A helical minibinder against an ArsR/SmtB family transcription factor

The chemical problem at this site is how to cover a surface of leucines, isoleucines and valines that has charged and polar side chains mixed in among them. The target is an ArsR/SmtB family transcription factor from Dyadobacter, and the binder is a helical miniprotein of 81 residues. All structures and outcomes here are computed, not measured.

Target sequence: MEIKDFNRVSKALSDRNRVLMLIEAAKQEWIEYSDLLLTFNLSQPTISHHIKILRDAGLLVIKKDGTRIRCSLGYQVIDELNYYLQELVNQRPRRS

Starting binder: SPEEELKRKQFMIFVKALLGIVGVIRAFANRRIGDLEEAERILKFLEKLEPTVKAEAPLADPPAYTAYQIFKEVLERLKND

In silico complex, binder last:
């Protein structure tokens, strides 16, 4: 994971509702966009804004299935971020 | 310098908070909600650093304080379900 990608992904995680939306998407292999509308007490434009940020970061994958819009967790980005963060934690501290 | 040490602390808090958040998400994705123990340990560690992060938040508006607050709120909310 490059630093530019890390900055984009970490900023996408810097909102309570976006994190909770990812958790909802993680509970199943996929959920419908309408499920997010029903679960969160937020306006449709606000939810659409959050979903765009998550999608642009690769944290949420959006697919059309006919007239249905399906959302799934971006497992690849989540796993890459997990590995990157664990590497950062395992670096030895440098004396200043 | 003390400024470099502060930046290192803030960055480590930021990284650990993000690791906690990612750990929670992955626990749900893997259907192992009982495996939130690592997230709990990370939160307990970060709570010891909260006075340091809180004292710096107005001056630095750092991502570390924001990520910590999100992690704490999310984990506490999920435990109350």
């Amino acid at each position: 994971m490059e630093i530019k990608d890390f900055n984009r992904v970490s900023k996408a995680l810097s909102d309570r509702n976006r994190v909770l939306m990812l958790i909802e998407a993680a509970k199943q292999e996929w959920i419908e966009y309408s499920d997010l509308l029903l679960t969160f007490n937020l306006s449709q434009p606000t939810i659409s804004h959050h979903i765009k940020i998550l999608r642009d970061a690769g944290l949420l994958v959006i697919k059309k299935d006919g007239t249905r819009i399906r959302c799934s967790l971006g497992y690849q980005v989540i796993d890459e971020l997990n590995y990157y963060l664990q590497e950062l934690v395992n670096q030895r501290p440098r004396r200043s | 310098s003390p400024e470099e040490e502060l930046k290192r602390k803030q960055f480590m808090i930021f990284v650990k908070a993000l690791l906690g958040i990612v750990g929670v998400i992955r626990a749900f994705a893997n259907r192992r909600i009982g495996d939130l123990e690592e997230a709990e340990r990370i939160l307990k560690f970060l709570e010891k650093l909260e006075p340091t992060v809180k004292a710096e938040a107005p001056l630095a508006d750092p991502p570390a304080y924001t990520a910590y607050q999100i992690f704490k709120e999310v984990l506490e909310r999920l435990k109350n379900d």

In the starting model, the binder's first helix lays F11, F14, V15, L18 and L19 across a patch that includes target F6, L13, L85 and L88. Farther along, binder V22 meets target L81 and N82, binder I25 rests against target L22, L73 and I78, and binder R26 forms a salt bridge with target D79. The binder's third helix brings I70, E73, V74 and R77 to the target stretch from S14 to L20. Each candidate is made from and compared with the template, meaning the best design so far, and every mutation is in the binder.

The R77->M variant's predicted grip on the target is no tighter or looser than before. On the third helix, methionine lies against target L20 just as arginine does, which suggests that this contact uses the hydrocarbon part of the side chain and has little need of the charge. The template keeps R77.

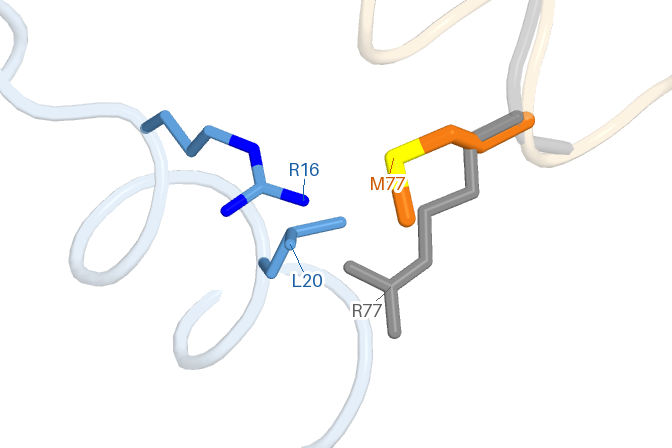
R77->M beside target R16 and L20, with the old side chain in gray, the new one in orange and target residues in blue. Throughout, dashed lines are the polar contacts of just the one model drawn; the description keeps to bonds found in a majority of the models.

The mutation I25->R seems, in the prediction, to hurt binding badly. Isoleucine sits among target L22, L73 and I78, whereas arginine lies along target K27 and Q28 and hydrogen bonds to target Y75 and the backbone of A26, with the binder in a different pose. The likely reading is that a long, charged side chain suits the hydrophobic cluster poorly and the new hydrogen bonds do not compensate. I25 stays.

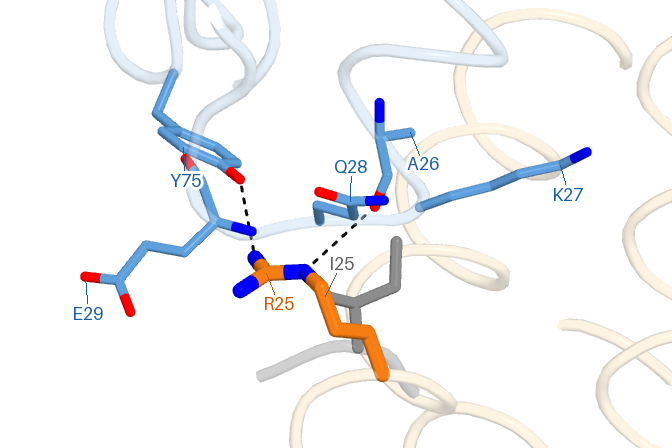
I25->R with the old binder laid onto the new pose, near target A26, K27, Q28, E29 and Y75.

For L19->V/V24->K/I25->L, the computed outcome against the template is a large loss. In the template, binder L19 touches target L85 and Q86, binder V24 touches target I23, and binder I25 occupies its hydrophobic cluster. The candidate cannot be placed reliably on the target, so there are no new contacts to read. A charge beside target I23 or a change of branching at position 25 could be responsible, but this candidate cannot separate the mutations, and none is kept.

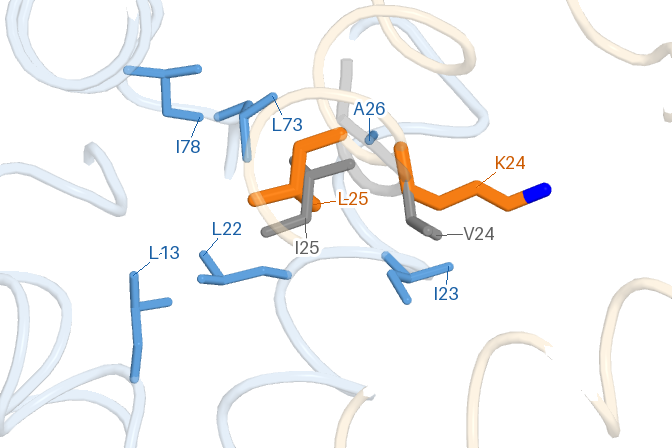
I25->L and V24->K, shown with target L13, L22, I23, A26, L73 and I78.

The modelled affinity of S1->K/L18->A/I25->V probably sinks below the template's. Position 1 has no stable contact with either side chain. Alanine at 18 keeps target L85 but gives up F6 and L13, and valine at 25 keeps target L73 but gives up L22 and I78. Thinner packing along the first helix is a plausible cause, though the blame cannot be assigned to either position alone. The template is unchanged.

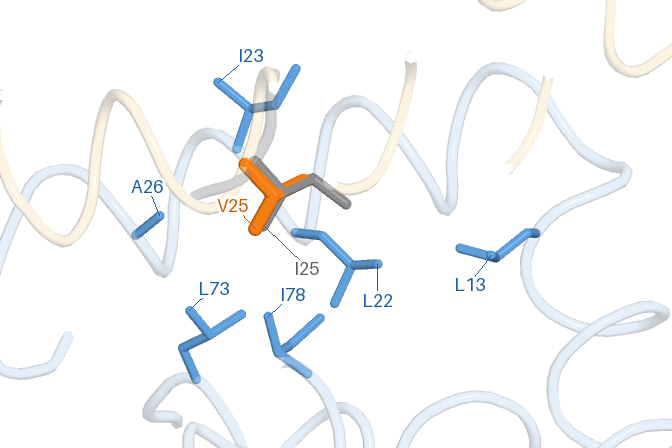
I25->V among target L13, L22, I23, A26, L73 and I78.

No effect on affinity is expected from V15->F/K16->N/L19->I. Phenylalanine at 15 adds target F6 to the existing contacts with L85 and L88, and isoleucine at 19 keeps target L85 while trading Q86 for V89. Position 16 only grazes target V89 either way. Meanwhile binder L18 loses target L13, so gains and losses may cancel, and the candidate is set aside.

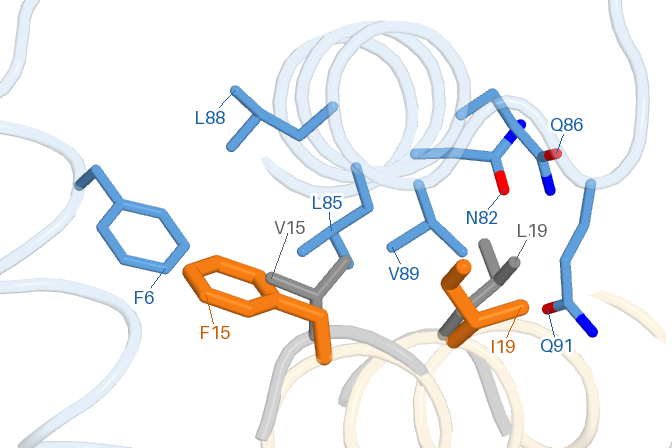
V15->F and L19->I, with target residues including F6, L85, Q86, L88 and V89.

E4->R appears inconsequential for predicted binding. Near the start of the first helix, neither glutamate nor arginine makes a lasting contact with the target, which is presumably why a full charge reversal passes unnoticed. E4 remains.

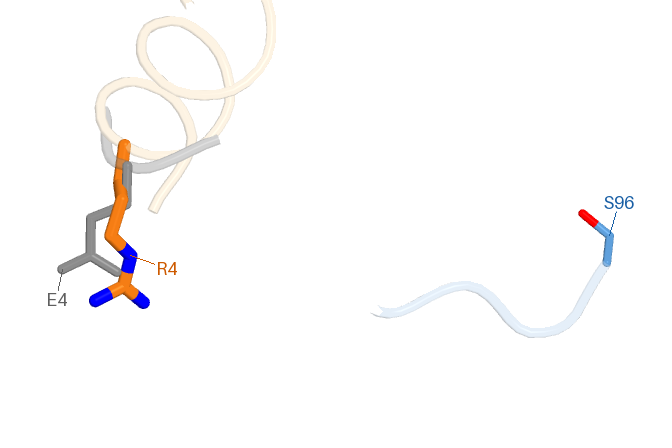
E4->R, shown with target S96.

With R77->H, the modelled hold on the target is about as tight as before. Histidine takes over the contact with target L20. Since arginine, methionine and histidine all serve about equally, this position seems undemanding about both shape and charge. The starting design is still the template.

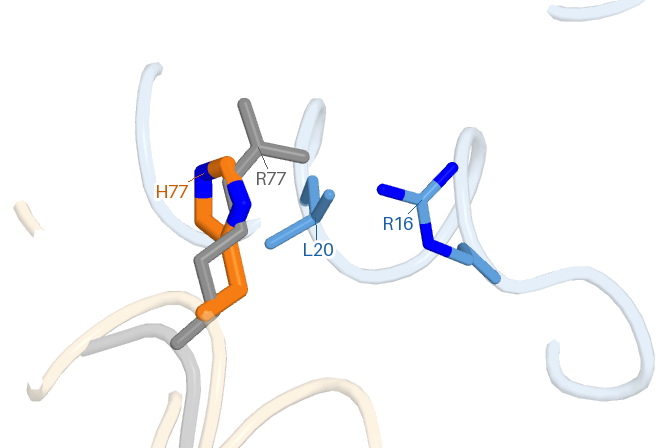
R77->H beside target R16 and L20.

G23->L/R26->K/R77->K seems to help predicted binding, and this candidate becomes the template. Glycine at 23 has no stable contact, while leucine brushes target N82 and Q86. Lysine at 26 keeps the packing against target I78 and N82 and the salt bridge to D79, but lacks arginine's hydrogen bond to N82. Lysine at 77 still meets target L20, and binder A29 slips away from target Y75. The contacts offer no clear reason for a gain. Replacing glycine may steady the first helix, but none of these mutations is tested alone.

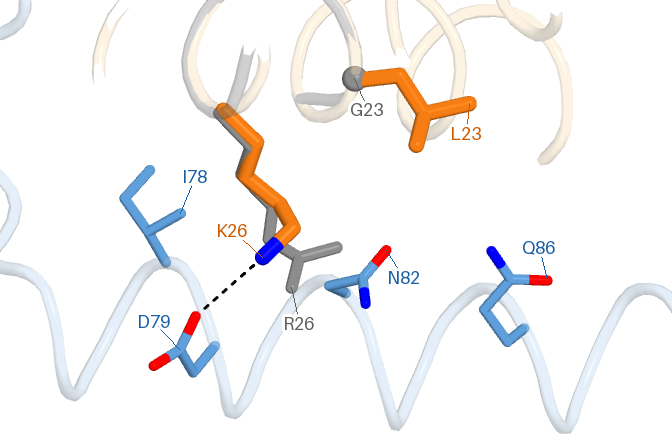
R26->K and G23->L opposite target I78, D79, N82 and Q86.

Measured only in the model against this new template, A29->I is a wash. Alanine only skims target A26, L73 and Y75, whereas isoleucine settles against target L73, Y75 and I78. However, binder I25 loses target L73 and I78, and binder K26 also loses I78. The larger side chain appears to take over surface that its neighbours already cover, and it is not carried forward.

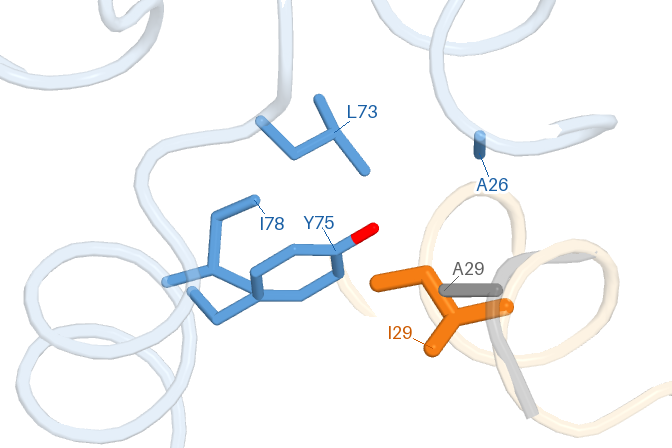
A29->I near target A26, L73, Y75 and I78.

The L19->V variant's computed affinity probably stays level with the template's, so L19 is retained. Valine keeps target L85 and drops Q86. Elsewhere, binder A29 and V74 pick up target Y75 and I23, while binder F14, V15 and V24 lose target F6, L85 and I23, respectively. This tolerance suggests that the earlier large loss involving L19->V owes more to positions 24 or 25, although the template differs.

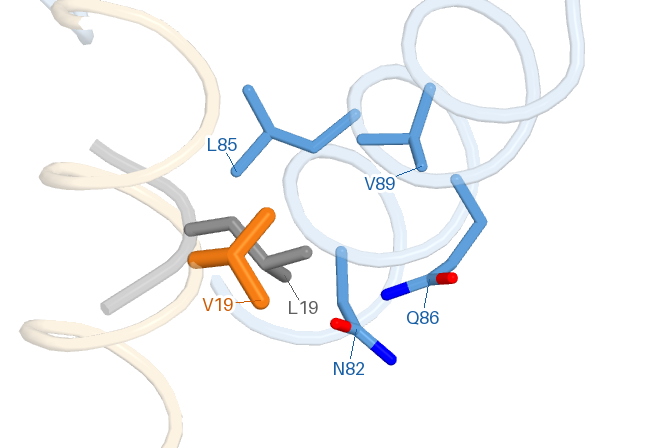
L19->V opposite target N82, L85, Q86 and V89.

The expected effect of V24->Y on affinity is strongly detrimental. Tyrosine touches target I23 as valine does, and binder A29 even regains target Y75, so the contacts do not explain the drop. The ring may simply be too bulky for this part of the first helix. The template keeps V24.

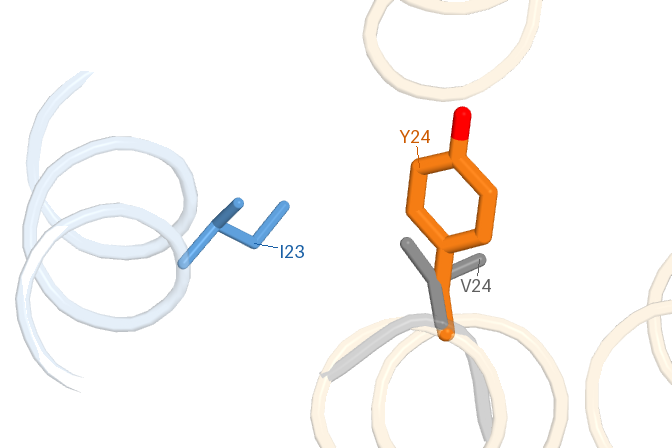
V24->Y beside target I23.

L18->E/I70->E/E73->W appears to make little difference to modelled binding. Glutamate at 18 keeps target L85 but loses F6 and L13. Glutamate at 70 only grazes target D15 and R16, where isoleucine covers S14, D15, R16 and V19. In the other direction, tryptophan at 73 lies against target R16 and L20, where the template's glutamate hardly reaches R16. Binder A29 also gains target Y75, while binder F14 and V74 lose target S10 and L20. The broad indole ring may offset the lost packing, or L18 and I70 may matter less than their contacts imply. The template stands.

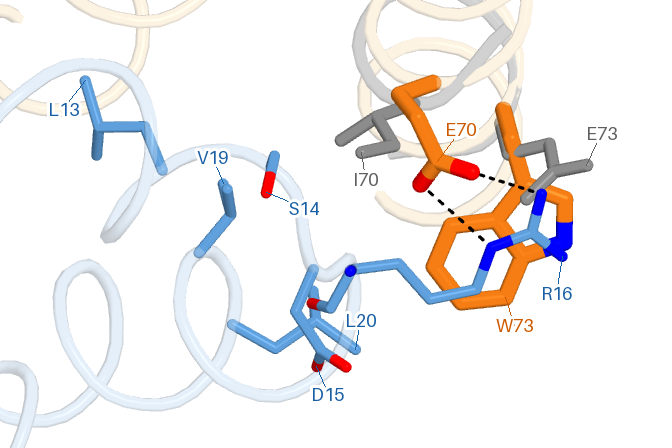
I70->E and E73->W against target L13, S14, D15, R16, V19 and L20.

The T52->I variant is predicted to grip the target more tightly, and it becomes the template. Position 52 lies on the second helix and has no stable target contact before or after. At the interface, binder F14 loses target S10, which hardly explains a gain. Isoleucine is more hydrophobic than threonine and generally better suited to a helix, so an indirect effect through the binder's fold is possible.

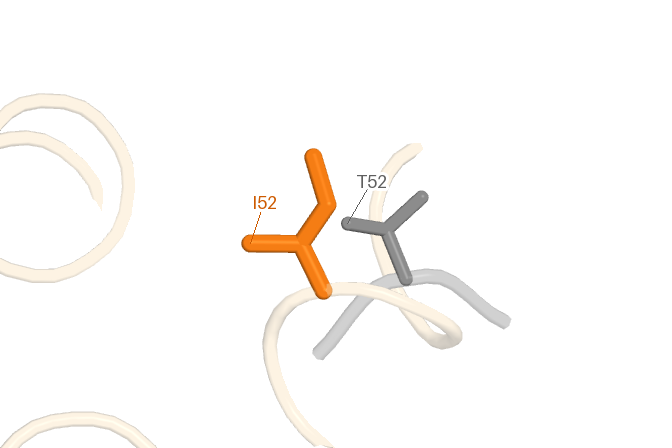
T52->I, with no target residue close enough to be drawn.

K16->Y/K26->P/I70->V seems to do severe harm to computed binding. Tyrosine at 16 firms up a marginal contact with target V89, and valine at 70 keeps all of isoleucine's partners. Proline at 26, though, loses the salt bridge to target D79 and the packing on I78 and N82, and merely skims target Y75. Nearby, binder V24 and I25 lose target I23 and I78, while binder F14 and L18 gain target S10. Proline cannot donate a helical backbone hydrogen bond and is the natural suspect, though it is not isolated here. The candidate is dropped.

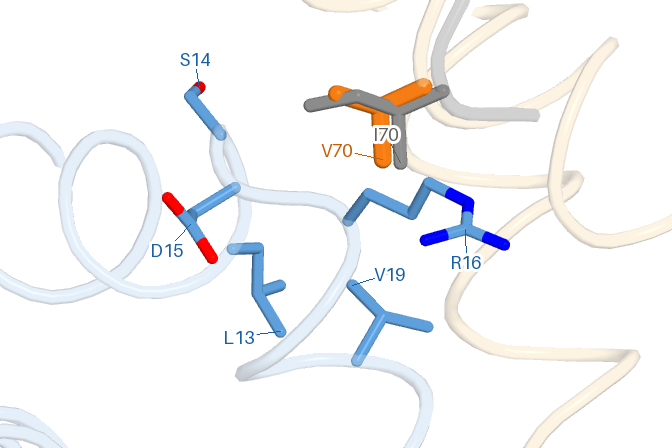
I70->V beside target L13, S14, D15, R16 and V19.

Relative to the template, the predicted outcome for V22->H is a loss. Valine fits against target L81 and N82. Histidine keeps N82 but leaves L81 for target I78, to whose backbone it hydrogen bonds, while binder I25 loses target I78 and binder K26 loses target N82. A larger, polar ring probably crowds its neighbours at a cost that the hydrogen bond does not repay. V22 stays.

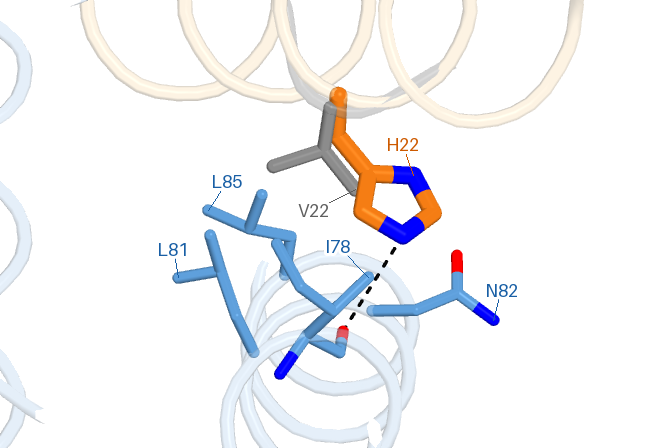
V22->H among target I78, L81, N82 and L85.

The modelled affinity of Y65->E probably rises above the template's, and the mutation is carried forward. Neither residue at this third-helix position makes a steady contact with the target. Elsewhere, binder F11 gains target F6, and binder F14 and L18 gain target S10, while binder F14, V24 and V74 lose target F6, I23 and V19, respectively. The binder may be seated a little differently, but these exchanges do not establish a cause.

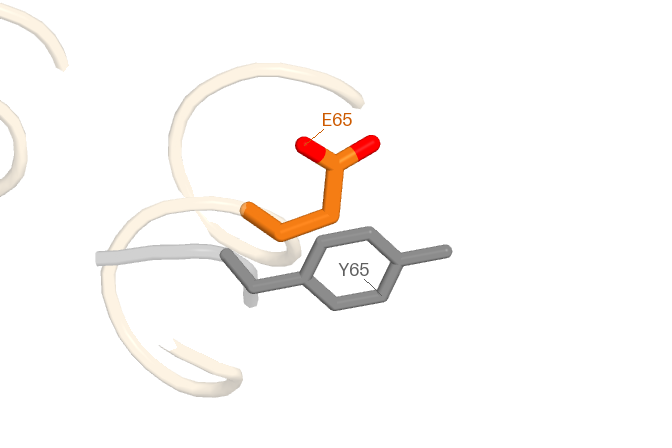
Y65->E, with no target residue near enough to show.

From E65->N, no change in affinity is expected, and the template keeps E65. Asparagine, like glutamate, makes no lasting contact with the target. The negative charge therefore seems unnecessary, and the preceding gain may come from replacing tyrosine with a smaller polar residue.

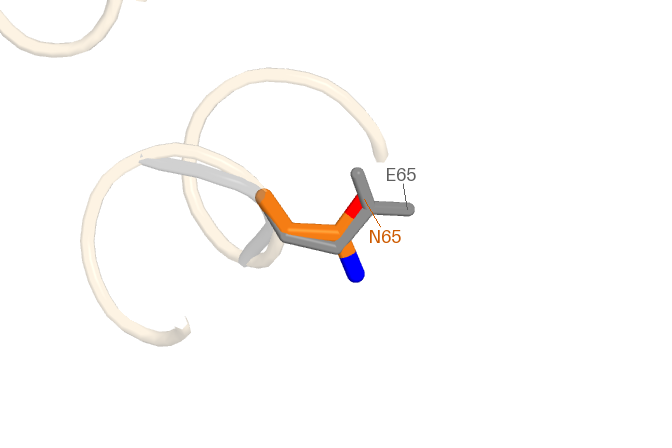
E65->N, with no target residue within drawing range.

The best design overall carries G23->L/R26->K/T52->I/Y65->E/R77->K. It is predicted to bind far better than the starting design, and its interface is modelled with confidence.

Final binder: SPEEELKRKQFMIFVKALLGIVLVIKAFANRRIGDLEEAERILKFLEKLEPIVKAEAPLADPPAETAYQIFKEVLEKLKND

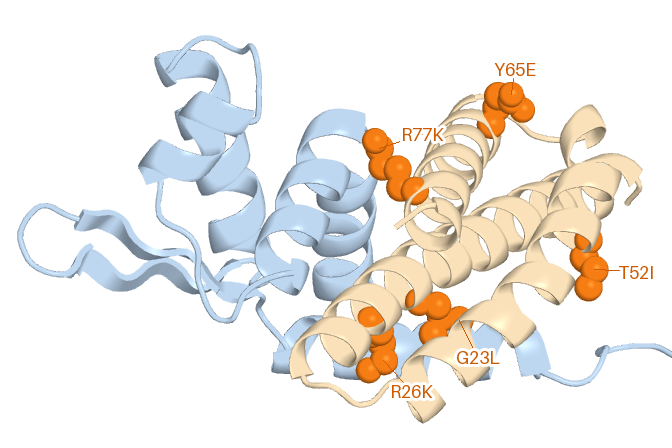
The whole final complex, with the target in pale blue, the binder in pale orange and side chains that differ from the start as orange spheres.

What the predictions favor against this target is a long, unbroken helix with a hydrophobic face. Binder F11, V15, L18 and L19 cover the patch around target F6, L85 and L88, while binder I21 and F28 meet target V19 and I23. The most sensitive stretch appears to be binder positions 22 to 26. The models prefer compact valines at 22 and 24, isoleucine at 25 against target L22, L73 and I78, and a long, basic side chain at 26 that reaches target D79. Beyond these, binder R32 hydrogen bonds in the final model to target Y75 and the backbone of A26 and Q28, though its contribution is untested.

The third helix supplies a seemingly more forgiving contact, with binder I70 over target S14 to V19, binder E73 paired with target R16, and any of several side chains at 77 against target L20. Away from the interface, the predictions favor isoleucine at 52 and a smaller polar residue in place of tyrosine at 65, so the scaffold also deserves attention. They argue against arginine at 25, bulky rings at 22 or 24 and, less certainly, lysine at 24, other aliphatic shapes at 25 and proline at 26. New hydrogen bonds appear to be a poor trade here when they displace existing hydrophobic packing.